# Fitting an antibody to an iron-sulfur binding protein

How does an antibody grip a surface where greasy side chains lie among charged ones? It must cover the hydrophobic groups without leaving buried polar groups unpartnered. That is the problem posed by the helices and loops of our target, a putative iron-sulfur binding protein from Chloroflexota.

Target sequence: MNDSLLPQIDSGRCTGCERCIEICPTQALAQIHGKAMLLYPDRCIYCTFCEDICPADAIALPFLIVFAGCQRPEDKVGKF

Starting antibody Fv: VH: QVQLQESGPGLVKPSETLSLTCTVSGSSISRNNWHWVRQPPGKGLEGLGVIYLLGIAFYNSALMSRVTISKDNSKSQVSLKMSSLTAADTAVYYCARNSRGPRIDVWGQGTTVTVSS VL: DIQMTQSPSSLSASLGDRVTISCSASQGFKYGLNWYQQKPDGTVKLLIYYASTLHSGVPSRFSGSGSGTDYTLTISSLQPEDIATYYCQQENYESSTFGGGTKLEIK

The predicted pose of the binder on its target:
């Protein structure tokens, strides 16, 4: 299962302004090759601050329904 | 549309544990962050803590040994527990939603809790 | 911990007056400052976030300004429904920190 509750960054939209990195309370984001990246996903608390501050709308926080346990007999993470 | 309704005992004795429930309608518990805030009589607002979407909670440092915030997505509820109550814990207690960015965008109606023997 | 100091603690003004309420932080912070209105019945609503951005549905007579440690809320022309207590707030991902409030009354 791909758990994509975490912030997703569209590098094409990202302008490299670093506002999301500055606002991140747990320092989960970093600038790599001029673009924002979720370098330390385990630090993310899903606070939404980075999505809100991004002027280019380059950061998305996926809806839970996309990642809420799609039930399959052998599904490893959404498996119930 | 979005409505937050706090409920709880109203009157509680010193040394006991306060349990409050916030019932949420028109908004998803699982897609938002949730605050508890209180207001003692005649005084200002005091933040108690916040629970984030992934289940991590942070608390007011002065109260963190006594406060627990939890959520139950299936019941559309956010809960506050506060142990070792004293008269100083008498207040109106609000639950509130943080849907985006560093701000509280929806507040509950508040529920009055009196701590008295 | 950041402490938020509001002034004045209470204020009386006439309808149509320009009203200014101040909020000072004990140190700088990286999240924007918010303003909330609490009506006499206890109802609380967001007015302004990121220091100067009006929340949806808030009348344009409300405005905010400031940066660093010093912030202001302004009501350009006081209306009867503006009787309330106003709170500044710093959102610090761990818990909210509020100013002491400014009670606004109309003469």
């Amino acid at each position: 299962m791909n758990d994509s509750l975490l912030p997703q960054i569209d590098s094409g939209r990202c302008t490299g302004c670093e506002r999301c990195i500055e606002i991140c309370p747990t320092q989960a984001l970093a600038q790599i090759h001029g673009k924002a990246m979720l370098l330390y996903p385990d630090r993310c608390i899903y606070c939404t601050f980075c999505e809100d501050i991004c002027p280019a709308d380059a950061i998305a926080l996926p809806f839970l329904i996309v990642f809420a346990g799609c039930q399959r007999p052998e599904d490893k993470v959404g498996k119930f | 549309q979005v409505q937050l309704q706090e409920s709880g005992p109203g009157l509680v004795k010193p040394s006991e544990t306060l349990s409050l429930t916030c019932t949420v309608s028109g908004s998803s518990i699982s897609r938002n962050n949730w605050h508890w805030v209180r207001q003692p009589p005649g005084k200002g607002l005091e933040g108690l803590g916040v629970i984030y979407l992934l289940g991590i909670a942070f608390y007011n440092s002065a109260l963190m040994s006594r406060v627990t915030i939890s959520k139950d997505n299936s019941k559309s509820q956010v809960s506050l527990k506060m142990s070792s109550l004293t008269a100083a814990d008498t207040a109106v207690y609000y639950c509130a939603r943080n849907s985006r960015g560093p701000r509280i965008d929806v507040w509950g109606q508040g529920t009055t809790v009196t701590v008295s023997s | 911990d950041i402490q938020m100091t509001q002034s004045p603690s209470s204020l009386s003004a006439s309808l149509g007056d320009r009203v200014t309420i101040s909020c000072s932080a004990s140190q700088g912070f990286k999240y924007g400052l918010n303003w909330y209105q609490q009506k006499p019945d206890g109802t609380v609503k967001l007015l302004i976030y990121y220091a100067s951005t009006l929340h949806s549905g808030v009348p344009s007579r409300f405005s905010g300004s400031g940066s660093g440690t010093d912030y202001t809320l302004t009501i350009s022309s006081l209306q009867p429904e503006d009787i309330a207590t106003y709170y500044c707030q710093q959102e610090n991902y761990e818990s909210s920190t509020f100013g002491g409030g400014t009670k606004l009354e109309i003469k």

Binder residues carry H: or L: for the heavy or light chain, numbered sequentially along each; target residues have no prefix. All structures and outcomes here are computed predictions, and real binding may differ. Each mutant is built from and compared with the reference, the best design so far.

## 1. H:N33H and H:F58Y

Is this pair's predicted effect on affinity enhancing, neutral or detrimental?

Result: Neutral, so the starting design remains the reference. In CDR-H1, histidine keeps asparagine's hydrogen bond to the C47 backbone, adds another to the Y46 backbone and rests against C47. In CDR-H2, either ring covers I45. The extra contacts bring no evident gain.

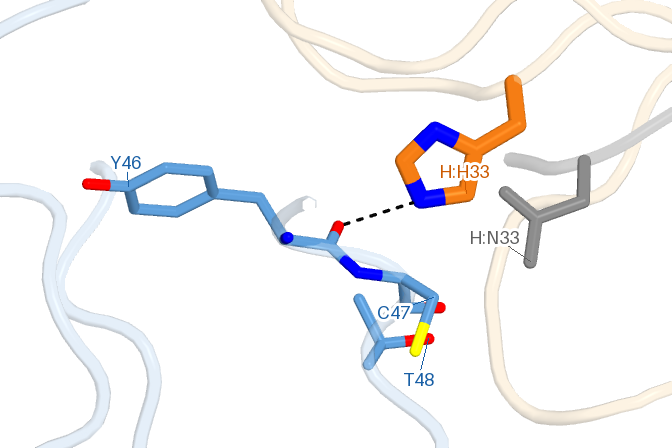
H:N33H beside Y46, C47 and T48, with the old side chain gray, the new one orange and target residues blue. Here and below, any dashes link polar atoms that lie close in one sampled model; some don't hold up in repeat predictions, and the text doesn't count them.

## 2. H:L53F, H:L54F and H:I56T

Would these replacements help or hurt the interaction?

Result: Hurt, in the prediction, and we discard them. Both CDR-H2 leucines lie against Y46, and the isoleucine against I45. The mutant cannot be placed reliably, perhaps because the rings crowd Y46 or threonine offers less hydrophobic surface.

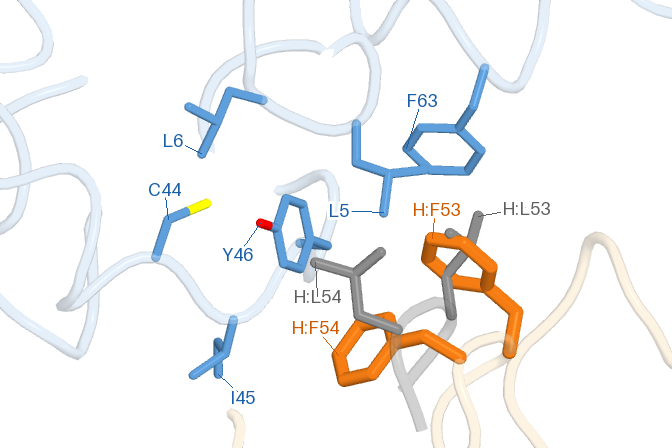
H:L53F and H:L54F near I45, Y46 and F63.

## 3. L:N92Y and L:Y93L

Plainly, does this pair help or harm binding?

Result: It helps predicted binding and becomes the reference. In CDR-L3, an asparagine without a steady partner gives way to a tyrosine that meets and hydrogen-bonds to E22, while L:L93 largely relinquishes P25.

The binder shifts: H:L54 gains M1 and I45, and H:F58 gains T26. H:R100 loses its E51 backbone bond and D52 packing, and H:G101 its bond to T48. Reaching E22 may contribute, but neither replacement is tested alone.

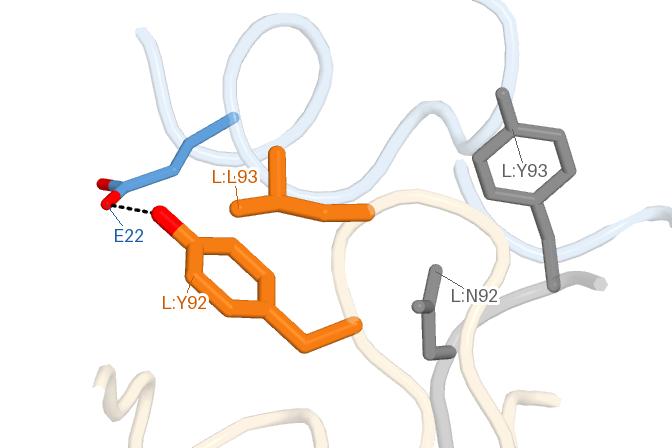
L:N92Y and L:Y93L with E22, the old binder overlaid on the new pose.

## 4. H:I56H, L:F29Y and L:E94S

Are these replacements good or bad for binding?

Result: Good, as modelled, and all three carry forward. In CDR-H2, histidine keeps isoleucine's contact with I45. In CDR-L1, tyrosine preserves packing against E22 and I23 and adds a hydrogen bond to the R19 backbone. In CDR-L3, serine bonds to the P25 backbone, where glutamate only brushed P25 and T26.

As the pose adjusts, L:Y50 bonds to the I53 backbone and H:F58 leaves T26. Pairing exposed backbone groups may explain the gain.

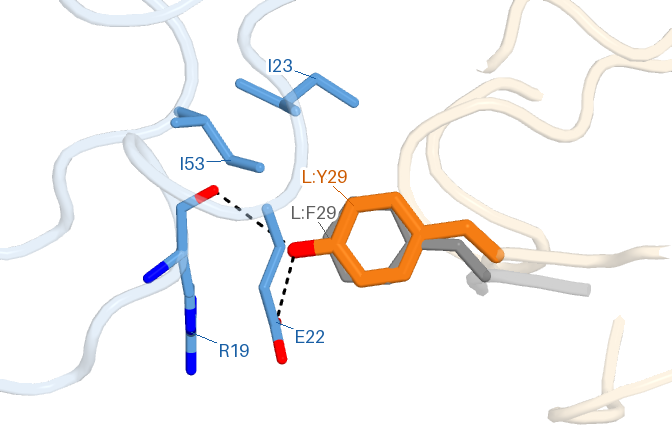
L:F29Y among R19, E22, I23 and I53.

## 5. H:G101I

Does this mutant hold the target more tightly?

Result: Seemingly not; its predicted grip loosens greatly, so glycine stays. This CDR-H3 residue grazes T48, F49 and D52. With isoleucine, no dependable pose emerges, suggesting too little room for a side chain.

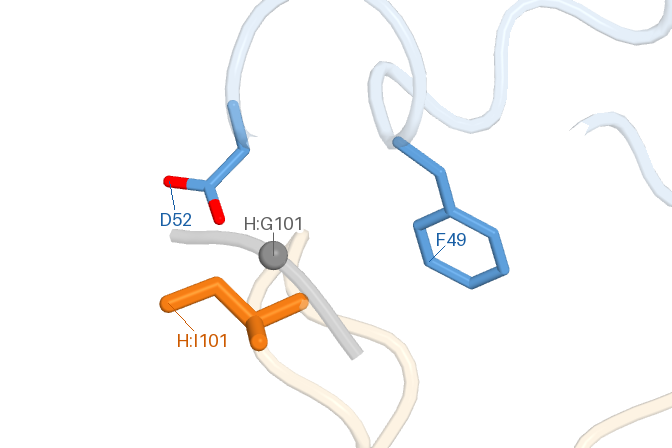
H:G101I beside F49 and D52.

## 6. H:G101Y

How would you classify tyrosine here: enhancing, neutral or detrimental?

Result: Strongly detrimental to computed affinity, and rejected. An aromatic ring might in principle stack on F49, which glycine only skims, yet the binder's placement becomes uncertain. A flat side chain apparently fits poorly too.

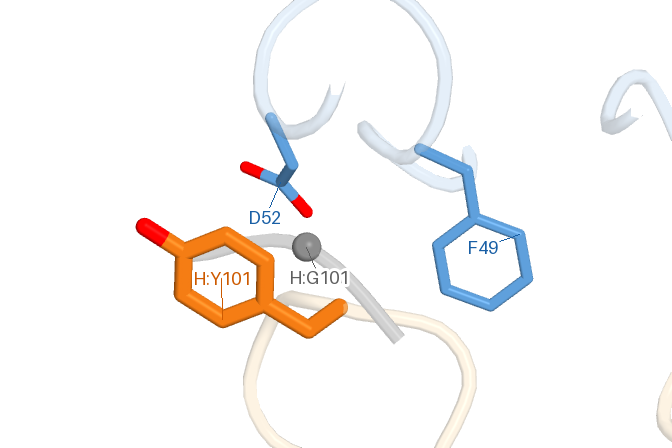
H:G101Y beside F49 and D52.

## 7. H:Y59H, H:N98D and L:Y31V

Would this trio help or hurt?

Result: Hurt, severely, in the prediction; the reference stands. In CDR-L1, L:Y31 hydrogen-bonds to R19 and lies against it and I53. H:N98 in CDR-H3 lightly touches C47 and F49, while H:Y59 in CDR-H2 has no steady partner. The mutant lacks a convincing pose, possibly from losing the L:Y31 ring or placing charge near F49.

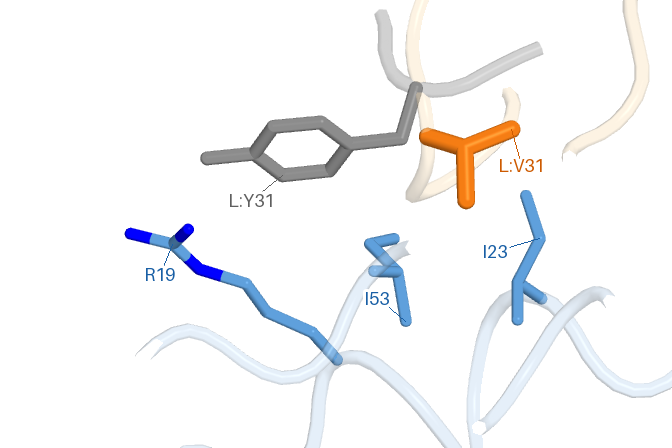
L:Y31V with R19, I23 and I53, the mutant overlaid on the reference pose.

## 8. H:G101V

Simply put, does valine help or harm binding?

Result: It greatly harms predicted binding, and we keep glycine. Although smaller than isoleucine, valine also yields no trustworthy arrangement beside T48, F49 and D52. The loop may need glycine's tiny size or its unusual backbone freedom.

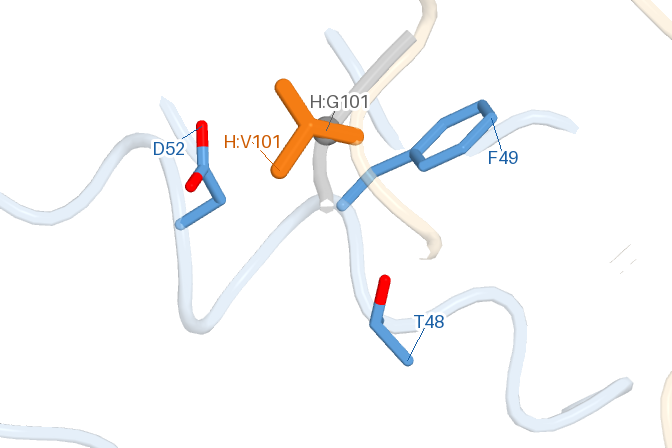
H:G101V with T48, F49 and D52, the mutant overlaid on the reference pose.

## 9. H:R103L, L:Y31M and L:Y92H

Is this combination good or bad for binding?

Result: Very bad, as computed, and none is kept. Leucine cannot form the CDR-H3 salt bridge from H:R103 to D52, and methionine lacks the ring and hydroxyl that L:Y31 offers R19 and I53. L:Y92 by now only grazes E22. The first two losses are plausible causes, but the new contacts are uncertain.

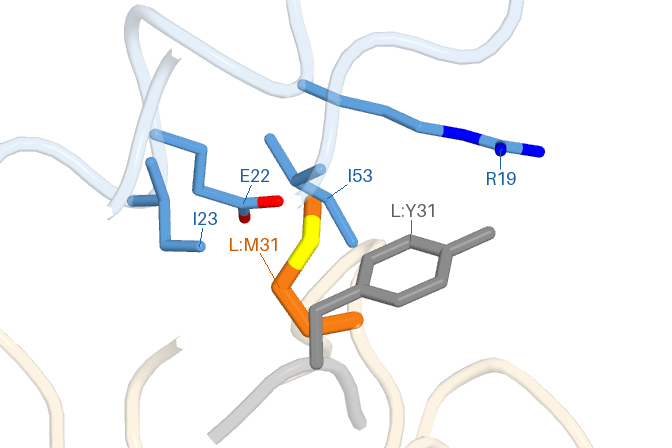
L:Y31M among R19, E22, I23 and I53.

## 10. H:L54V, H:G55H and H:G101K

Does this mutant hold on more tightly?

Result: Seemingly not; its expected grip is far looser, and we drop it. In CDR-H2, H:L54 covers I45, Y46 and F63, while H:G55 makes no lasting contact. No reliable pose remains. Given the single replacements at H:G101, losing that glycine could be enough.

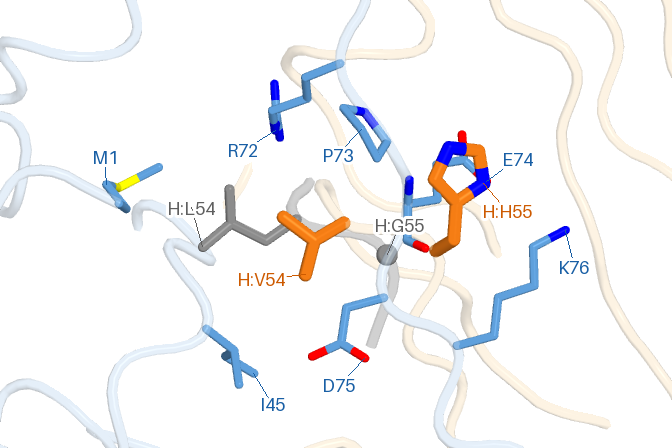
H:L54V and H:G55H with M1, I45 and R72 to K76, the mutant overlaid on the reference pose.

## 11. H:Y52D and H:L53Y

Enhancing, neutral or detrimental: where does this pair fall?

Result: Sharply detrimental to predicted affinity, leaving the reference unchanged. In CDR-H2, H:Y52 rests on I45 and C47, and H:L53 on Y46 and F63. The mutant has no clear placement. Burying aspartate against this hydrophobic patch is probably costly, and the larger neighbour may add crowding.

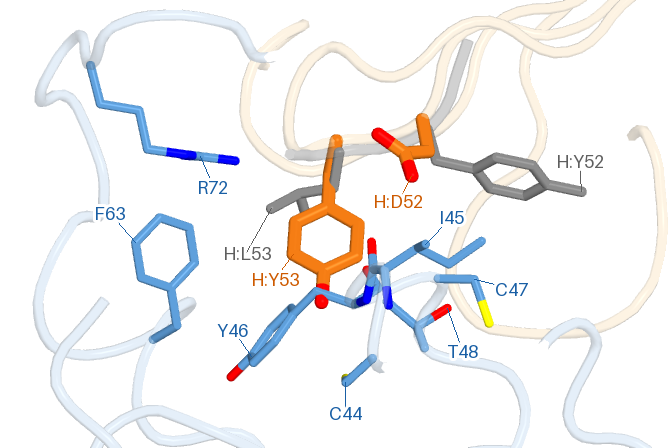
H:Y52D and H:L53Y with I45, Y46, C47 and F63, the mutant overlaid on the reference pose.

## 12. H:R100F and L:Y29W

Would these aromatic replacements help or hurt?

Result: Hurt, by a wide computed margin, so neither stays. H:R100 in CDR-H3 only skims T48 and D52, whereas L:Y29 contacts E22 and I23 and bonds to the R19 backbone. Tryptophan may spoil that fit, but without a credible pose we cannot apportion blame.

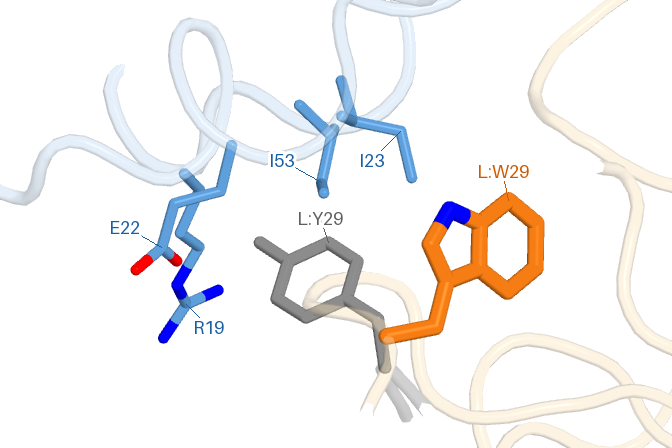
L:Y29W with R19, E22, I23 and I53, the mutant overlaid on the reference pose.

## 13. H:N33V, H:F58Y and L:S94Y

Does this set help or harm binding?

Result: Harms, heavily, in the model, and we set it aside. H:N33 and L:S94 bond to the C47 and P25 backbones respectively, and H:F58 meets I45; the mutant's contacts are unresolved. Since mutant 1 tolerates H:F58Y, suspicion falls on losing the small polar side chains.

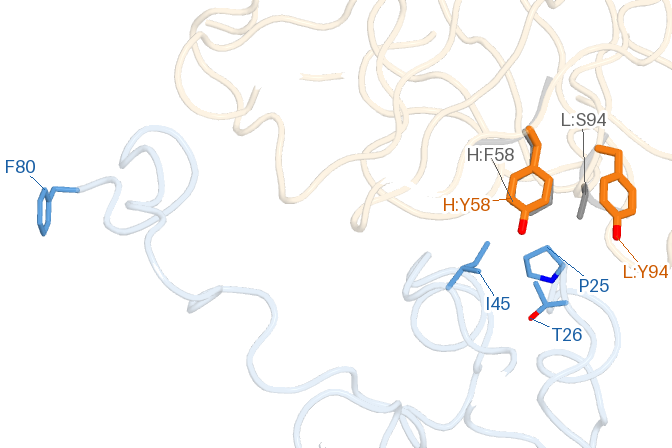
H:F58Y and L:S94Y near P25, T26, I45 and F80.

## 14. H:L54Y and H:F58L

Good or bad for binding: this CDR-H2 pair?

Result: Bad, as predicted, so the reference holds. Tyrosine at H:54 retains Y46 and F63 but loses I45, and leucine at H:58 hardly reaches I45, which phenylalanine covered. Uncovering that hydrophobic side chain likely explains the decline.

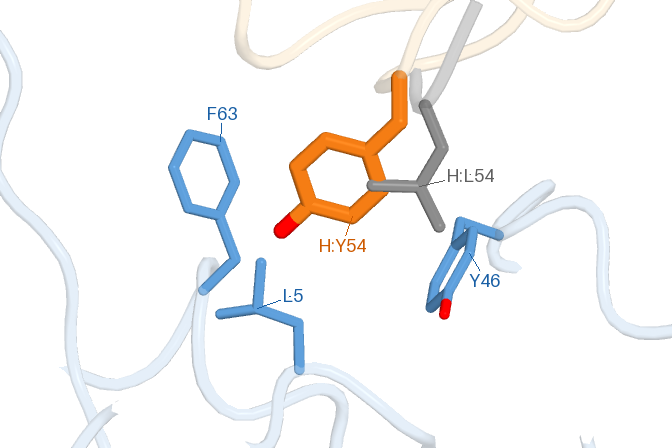
H:L54Y with L5, Y46 and F63, the old binder overlaid on the new pose.

## 15. H:N98I

Does this mutant hold the target more tightly?

Result: Seemingly yes; predicted binding improves, and it becomes the reference. Where asparagine in CDR-H3 only brushed C47 and F49, isoleucine settles against F49, suggesting that this ring prefers a hydrophobic neighbour.

The pose moves too. H:R31 hydrogen-bonds to the L64 backbone, and H:R100 meets T48 and bonds to it through its own backbone. The gain comes despite lost hydrogen bonds from L:Y31 to R19, L:Y50 to I53 and L:S94 to P25.

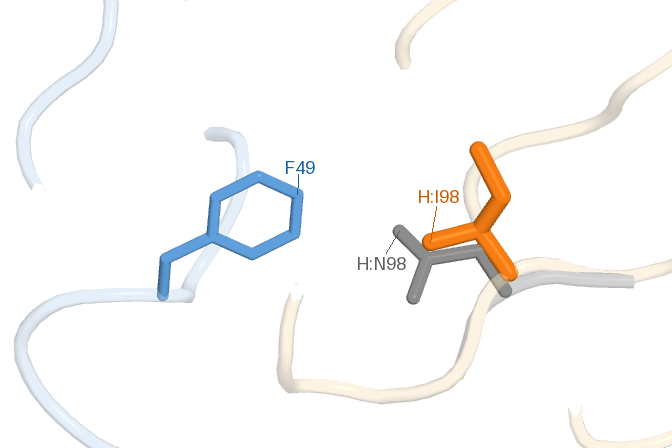
H:N98I beside F49, the old binder overlaid on the new pose.

## What does this target want from a binder?

The best design is mutant 15, carrying H:I56H, H:N98I, L:F29Y, L:N92Y, L:Y93L and L:E94S. Its interface is confidently modelled, and its predicted binding is far better than the starting design's.

Final sequence: VH: QVQLQESGPGLVKPSETLSLTCTVSGSSISRNNWHWVRQPPGKGLEGLGVIYLLGHAFYNSALMSRVTISKDNSKSQVSLKMSSLTAADTAVYYCARISRGPRIDVWGQGTTVTVSS VL: DIQMTQSPSSLSASLGDRVTISCSASQGYKYGLNWYQQKPDGTVKLLIYYASTLHSGVPSRFSGSGSGTDYTLTISSLQPEDIATYYCQQEYLSSSTFGGGTKLEIK

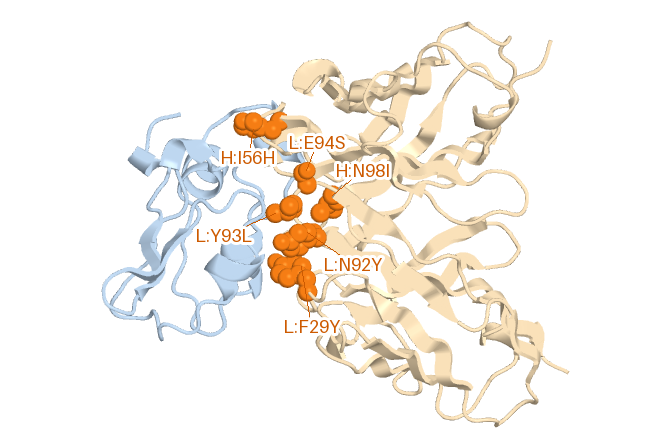
The final complex, with the target pale blue, the binder pale orange and side chains that differ from the start as orange spheres.

The predictions favor hydrophobic cover for F49, from H:I98 and H:P102; H:N98I is the only gain traced to a single replacement. They also favor covering I45, Y46 and F63 with rings at H:52 and H:56 and leucines at H:53 and H:54. Tyrosines at L:29, L:31 and L:50 gather around I23.

Polar groups need partners too: D52 receives a salt bridge from H:R103 and a hydrogen bond from L:Y50, while H:N33 and H:R31 bond to the target backbone.

Above all, the predictions favor keeping glycine at H:101. With less certainty, because those replacements come in groups, they argue against uncovering I45, placing aspartate beside hydrophobic patches, or removing the interface tyrosines and the salt bridge.